Q: Which surface of the target does this binder cover?

A: It covers a mostly helical face of cytochrome C from Piscirickettsiaceae, where charged and polar side chains surround a few leucines and a methionine.

Q: Here is the target: MKTLAPYFMLVLCFISTQAWSESTDDREIIWVTDAEKTALLTEMRNFLGASQQILAAALSEEVDAIEAAARPVGVKLMKNTPDALKAKLPKGFGQLGSKTHLGFENIADEASGMGDTTLILQQLATLQTHCIACHARYQFKVAQIKK

And here is the starting design, a 94-residue minibinder: NKLVEELIQLMEEIVEKYRQYDPNVYNLVEIMIGLIYKQNLTLEQKIKRLKIIKNVLELQLEWLKDQDGVSVEEVEEKKQQLTDQFNELKESAK

In silico complex, binder last:
């Protein structure tokens, strides 16, 4: 009568594994090359880094550091997107991208102008709604070539 | 300055009409307008702040052309009015 415990362990493992492995991510897929995905994810890390640096500098009232963090990810960076990648991006993705880059540019302009750190924090909070909207709507995948 | 007040009136009209399409952005615009009145700015400082607001609203108006329930003709008219009134203000300050 000591042989029933192994069967319960096996059943629980199978049920848990199956449920979690079938997560339903129904976000719109943007098909890109491996190199394009790497570049896009690098840009996403640069935005996160800039957002963190702006927040920290605003809380410390280091206004020059705010401009230095925001300006590099502003509107000038939009010009460097290759035409082949632009052709793959949905219009809604591009619109959220434009709002994001302008948001960083406007933070840099406020920092170099009046330097109101409370306003800069409000600009950052508004800017991050574009990040949330994009990440809730889109995902990147790389097509696999079967042998 | 009459040109400043006319431009702010146009900006507030745009906010009132289109707030529902992107409430967070238009609420930020209202905060920025309020700060123009609260912060005792020089004319030159007001123009810098108004330029930031203008750039935000121009991008929002362009985006609105793709939204349901929006007249493209009305949006283009508001966008042109915004650009023209800002340029008139900037020229008057030279």
């Amino acid at each position: 009568m000591k042989t029933l415990a192994p069967y319960f362990m096996l059943v629980l493992c199978f049920i848990s594994t199956q449920a979690w492995s079938e997560s339903t991510d129904d976000r719109e897929i943007i098909w890109v090359t491996d190199a394009e995905k790497t570049a896009l994810l690098t840009e996403m890390r640069n935005f996160l880094g800039a957002s963190q640096q702006i927040l920290a500098a605003a809380l410390s009232e280091e206004v020059d550091a705010i401009e230095a963090a925001a300006r590099p990810v502003g509107v000038k960076l939009m010009k460097n997107t290759p035409d082949a990648l632009k052709a793959k991006l949905p219009k809604g993705f591009g619109q959220l991208g434009s709002k994001t880059h302008l948001g960083f540019e406007n933070i840099a302009d406020e920092a170099s102008g009046m330097g109101d750190t409370t306003l800069i924090l409000q600009q950052l909070a508004t800017l991050q709604t574009h990040c949330i909207a994009c990440h809730a709507r889109y995902q990147f995948k790389v097509a696999q070539i079967k042998k | 300055n009459k040109l400043v007040e006319e431009l702010i009136q146009l900006m507030e009209e745009i906010v009132e009409k289109y707030r529902q399409y992107d409430p967070n952005v238009y609420n930020l615009v209202e905060i920025m307008i309020g700060l123009i009145y609260k912060q005792n700015l020089t004319l030159e400082q007001k123009i810098k702040r108004l330029k930031i607001i203008k750039n935000v609203l121009e991008l929002q108006l362009e985006w609105l052309k793709d939204q349901d329930g929006v007249s493209v003709e009305e949006v283009e008219e508001k966008k042109q009015q915004l650009t023209d009134q800002f340029n008139e203000l900037k020229e008057s300050a030279k």

How should I read the results?

A: All structures and binding effects here are computed predictions, not experimental measurements. Each trial modifies the best design so far, called the reference, and is compared with it.

Q: What does K2P+N24D+V56M do?

A: It ranks higher and becomes the reference. Position 2, in helix 1, has no lasting target contact either way. In helix 2, N24 rests on target T129, whereas D24 only grazes T126 and T129. In helix 3, V56 skims target L102 and N106, and M56 skims just N106. These faint contacts don't explain the gain, and no single change can take credit.

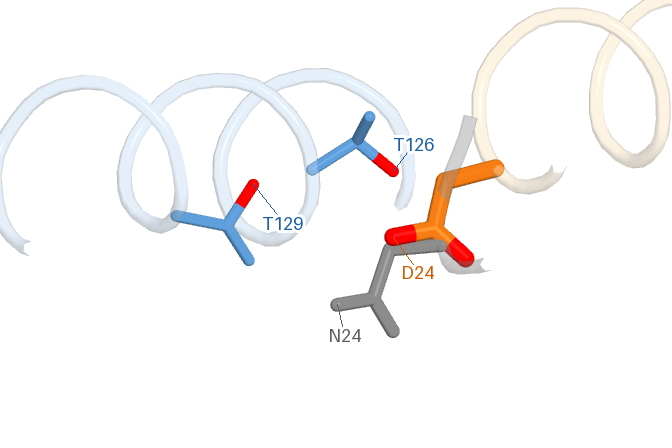
N24D beside target T126 and T129, with the old side chain gray, the new one orange and target residues blue. Throughout, dashed lines are the polar contacts of just the one model drawn; only those that persist from model to model count as bonds in the text.

Q: And I31M, in helix 2?

A: Predicted affinity decreases sharply. I31 lightly touches target L119 and Q122. Methionine settles against Q122, but the binder shifts, suggesting that the longer side chain doesn't fit the original arrangement.

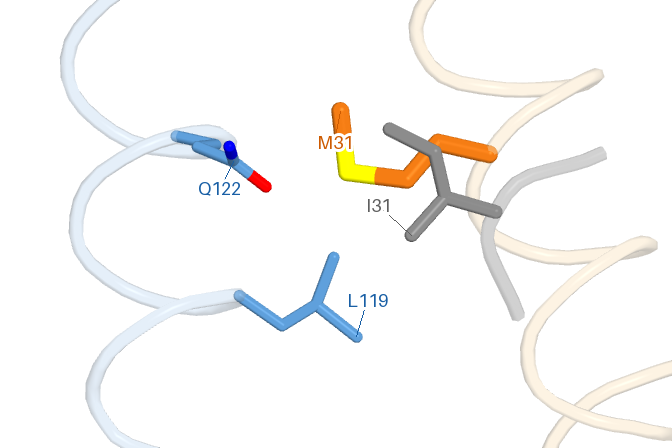
I31M with target L119 and Q122.

Q: What about L35M, one turn along?

A: It ranks far lower. L35 brushes target D116 and L119, and with methionine the binder cannot be placed reliably. Both are hydrophobic, so leucine's branched shape may matter, perhaps for the binder's own packing.

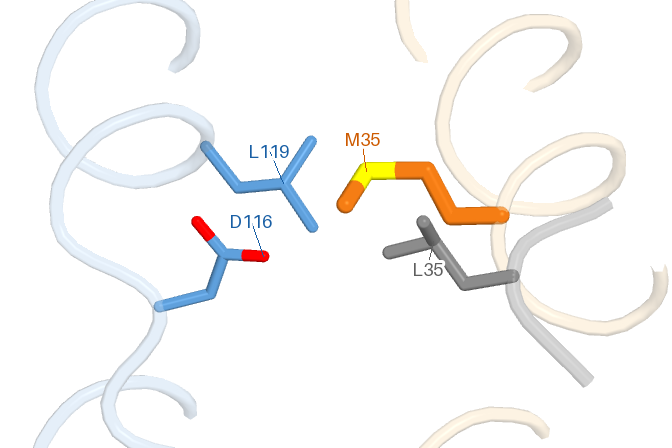
L35M with target D116 and L119.

Q: How does I31P fare?

A: It ranks far below the reference. Isoleucine's light contacts with target L119 and Q122 give way to an uncertain binding arrangement. Proline lacks the backbone hydrogen-bond donor a helix uses, so it probably distorts helix 2.

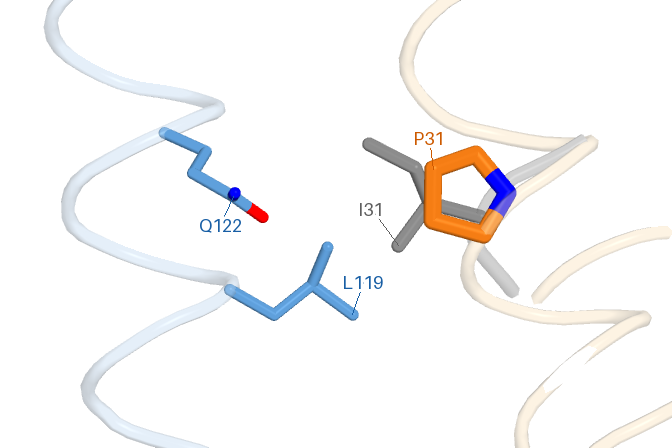
I31P laid onto the earlier design's pose, with target L119 and Q122.

Q: What happens with D22S, in the loop before helix 2?

A: There is a large decrease in predicted affinity. D22 forms a salt bridge with target K99, which neutral serine hardly reaches. Losing that charge pair is the likely cause.

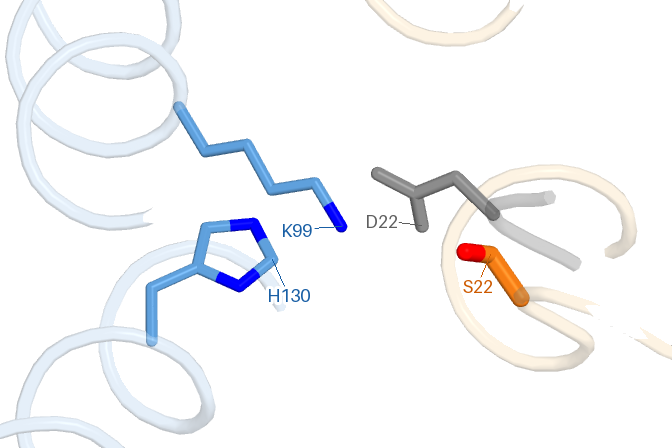
D22S with target K99 and H130.

Q: And E16K, in helix 1?

A: Predicted affinity increases, and K16 joins the reference. Neither residue holds a contact with the target, so contacts don't explain this. The charge reversal might act through the binder's fold or longer-range electrostatics.

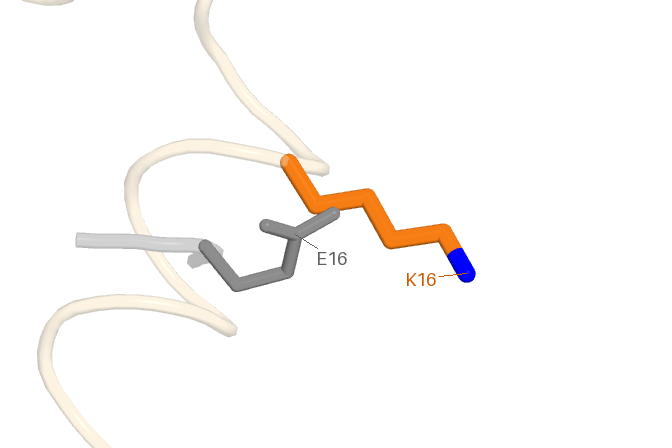
E16K, with no target residue near enough to draw.

Q: What comes of I31V+L41R+Q45M?

A: The combination ranks much lower. In this comparison I31 lies against target Q122, while the smaller valine only grazes it and L119. Loop residue 41 moves closer to target M114 as arginine, and position 45 in helix 3 keeps its M114 contact. Binder R49 also loses target L119. The blame can't be divided among the three changes.

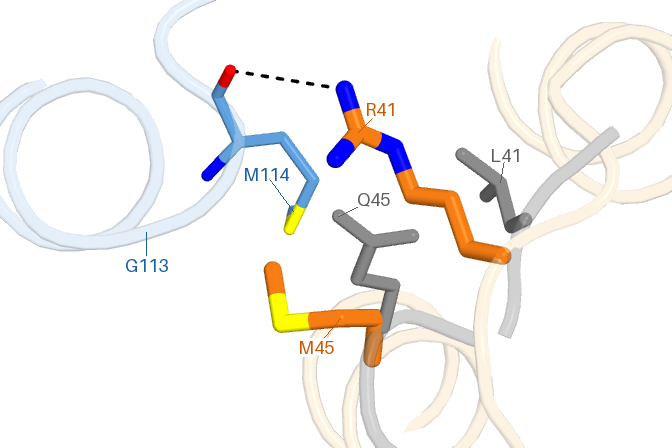
Q45M and L41R with target G113 and M114.

Q: How about D66E, in helix 3?

A: It ranks lower. Glutamate retains the packing and salt bridge with target K91 but drops the hydrogen bond to target Q95. Aspartate's shorter reach seems better suited to serving both partners.

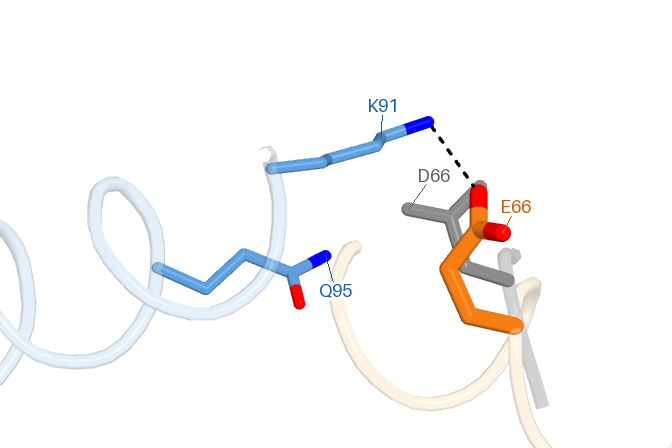
D66E with target K91 and Q95.

Q: And Q45I+I52Y+Q60D, all in that helix?

A: Predicted affinity decreases. I45 adds target G113 to the existing M114 contact, and D60 turns a hydrogen bond with target K99 into a salt bridge. However, I52 lies across target N106, D109 and E110, and tyrosine keeps only N106. Binder R49 loses target M114 and L119, and binder L59 loses target L102. The lost packing may outweigh the gains, though no change is isolated.

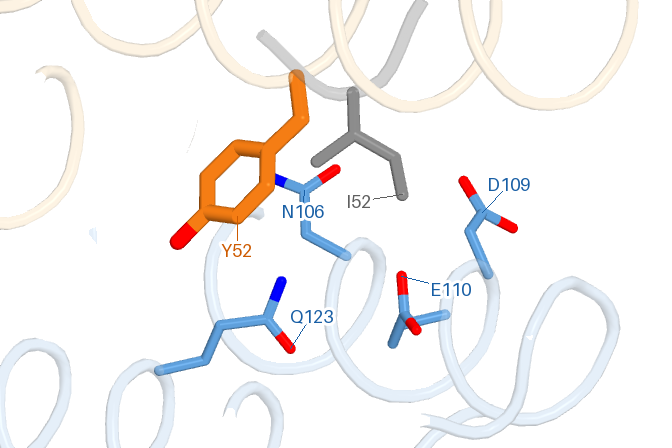
I52Y with target N106, D109, E110 and Q123.

Q: What does E12K do in helix 1?

A: It ranks about level, so the reference keeps E12. Neither side chain engages the target steadily. Evidently, adding positive charge to this helix doesn't always help.

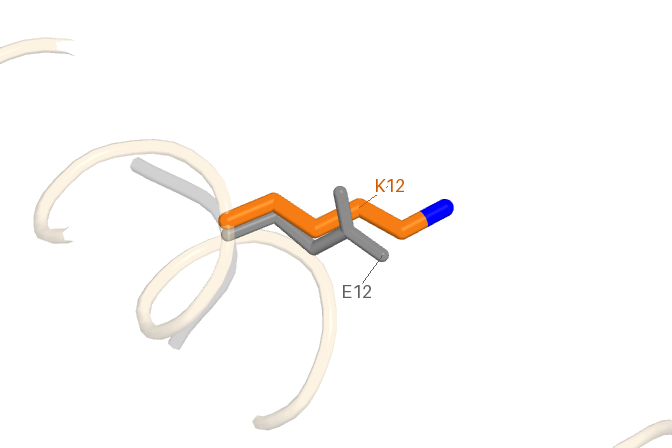
E12K, with no target residue near enough to draw.

Q: What about I52W?

A: Predicted affinity decreases steeply. Like tyrosine, tryptophan keeps target N106 but loses D109 and E110. Binder M56 gains target L102, yet R49 loses target L119, W63 loses target K99, and D66 loses its hydrogen bond to target Q95. An aromatic ring may be too bulky here, disturbing contacts along helix 3.

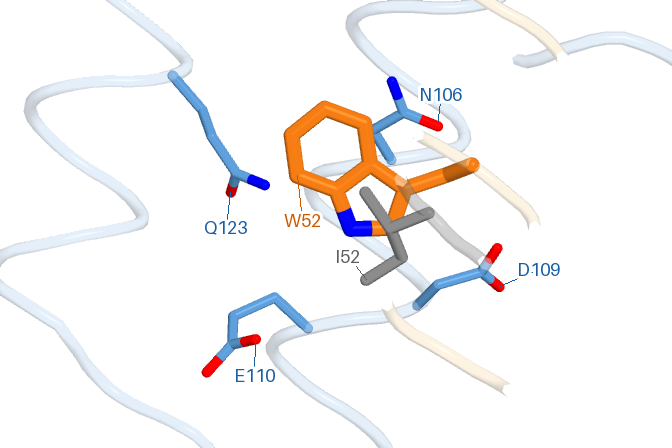
I52W with target N106, D109, E110 and Q123.

Q: And R49L, a turn earlier?

A: It ranks far lower. R49 makes a salt bridge with target E110 and leans on M114 and L119. With leucine, no dependable complex emerges, suggesting that a shorter, purely hydrophobic side chain can't replace arginine's reach and charge.

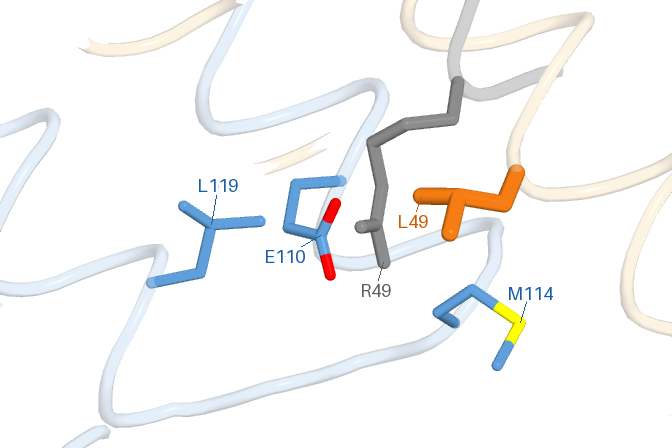
R49L with target E110, M114 and L119.

Q: How does L35V+Q39R+D66Q compare?

A: It ranks much lower. In the reference, L35 sits against target L119, loop residue Q39 hydrogen-bonds to target D116, and D66 holds target K91 and Q95. The variant's placement is too uncertain to read contacts from. Shrinking residue 35 or neutralizing residue 66 could contribute, as could the new arginine.

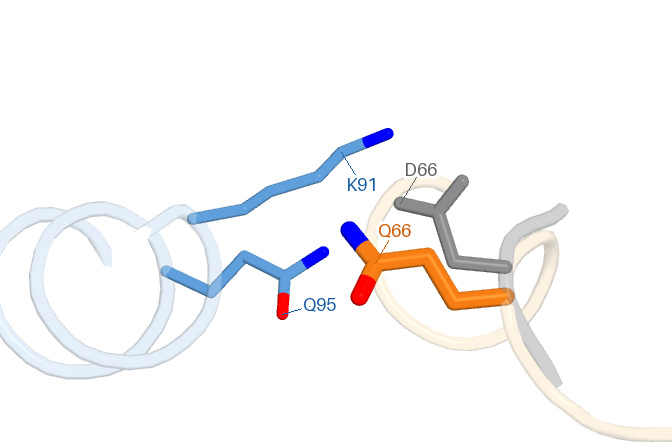
D66Q laid onto the earlier design's pose, with target K91 and Q95.

Q: What happens with N55S, in helix 3?

A: Predicted affinity is essentially unchanged, and N55 stays. Serine preserves the contact with target L102 and adds a hydrogen bond to target N106. That bond may merely replace one with water.

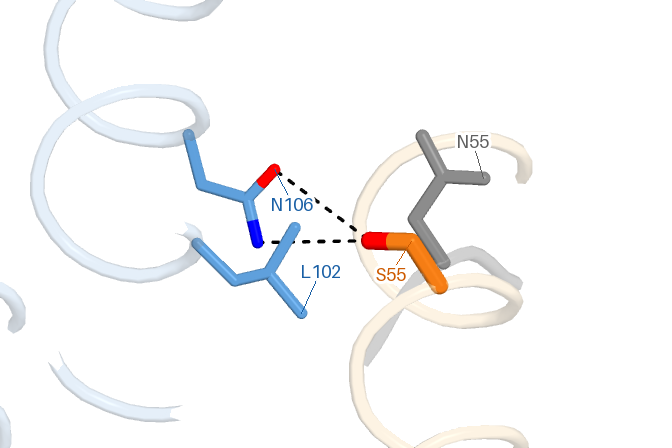
N55S with target L102 and N106.

Q: And M56W, next door?

A: It ranks lower. Methionine only skims target L102 and N106, whereas tryptophan presses against K99, L102, G103 and H130. Binder M32 also gains target Q123. The added contacts don't explain the decline, though accommodating the ring might carry a cost.

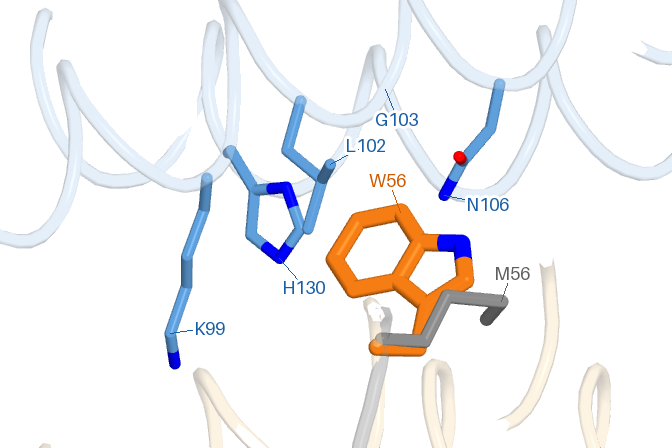
M56W with target K99, L102, G103, N106 and H130.

Q: What about L59R, further along helix 3?

A: Predicted affinity increases, making this the reference. Leucine covers target S98, K99 and L102. Arginine keeps L102, lies along E105, hydrogen-bonds to N106 and forms a salt bridge with D109. Elsewhere, binder D24, K48 and I52 gain target T126, M114 and G113, respectively, while binder I31, L35 and Q39 lose target Q122, L119 and D116. The new polar pairings plausibly outweigh those losses and the nearby positive charge of target R71.

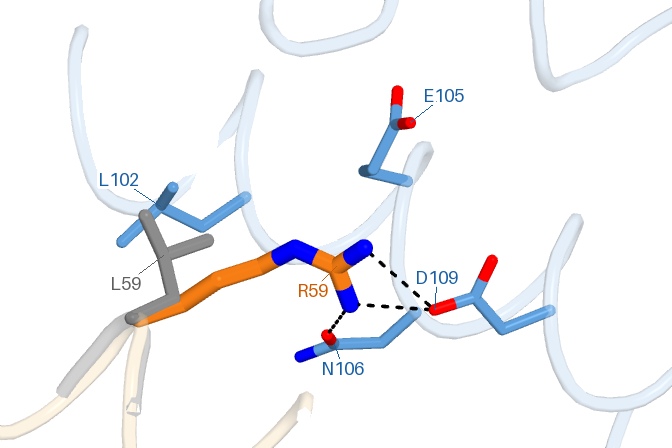
L59R, with the old binder laid onto the new pose, beside target L102, E105, N106 and D109.

Q: How does Q67M fare, in the loop after helix 3?

A: The ranking holds about steady, and the change isn't kept. Glutamine's hydrogen bond to target Q95 becomes a glancing touch, while binder L35 regains target L119. These may offset each other, or both may matter little.

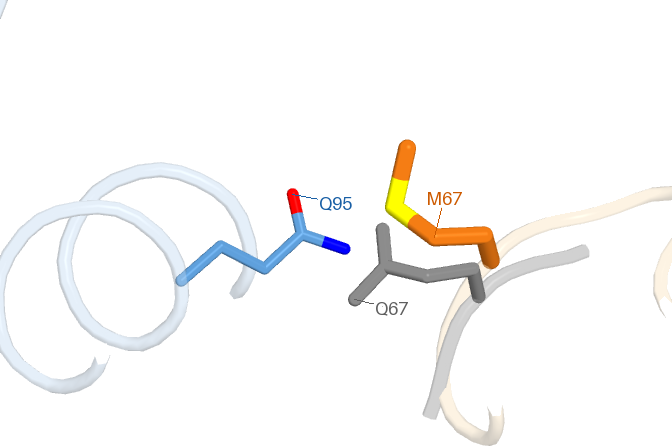
Q67M with target Q95.

Q: And R49K?

A: Predicted affinity decreases greatly. Lysine still rests on target M114 but loses the salt bridge to E110. Together with R49L, this suggests that the position needs arginine's length and broad guanidinium group, beyond positive charge alone.

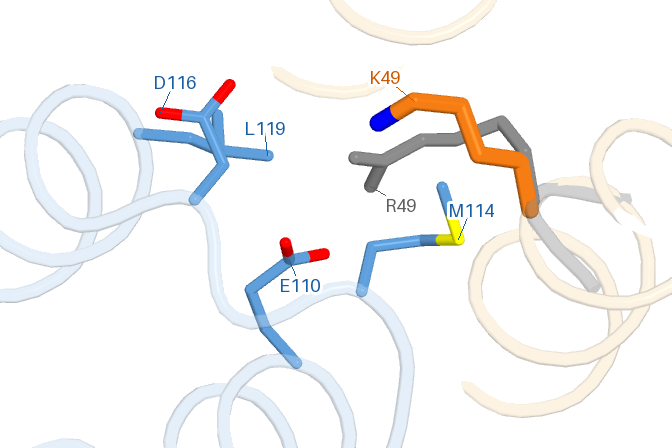
R49K with target E110, M114, D116 and L119.

Q: Which design is best overall?

A: The one carrying K2P+E16K+N24D+V56M+L59R. It ranks far higher than the start, and its interface is predicted with confidence.

Its sequence is: NPLVEELIQLMEEIVKKYRQYDPDVYNLVEIMIGLIYKQNLTLEQKIKRLKIIKNMLERQLEWLKDQDGVSVEEVEEKKQQLTDQFNELKESAK

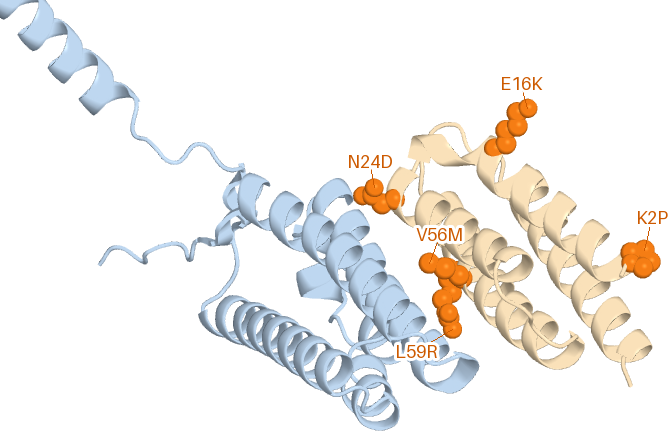
The final complex, with the target pale blue, the binder pale orange and side chains that differ from the start as orange spheres.

Q: What does this target want from a binder?

A: The predictions favor charges that reach specific partners: aspartate at binder position 22 for target K99, arginine at 49 for target E110, and arginine at 59 for target D109 and N106. Between the arginines, they favor compact isoleucine at 52. Aspartate is preferred to glutamate at 66, although in the final complex its backbone meets target K91 and binder D68 supplies the salt bridge.

Hydrophobic side chains complete the modelled interface, though no trial varies them: L28 on target Q122, Q123 and T126, M32 on target L119, and W63 on target K99 and L102.

The predictions also favor keeping binder I31 and L35, despite their light contacts. They disfavor aromatic bulk at 52, tryptophan at 56 and proline at 31, and even mild-looking swaps such as L35M and R49K carry a large predicted cost.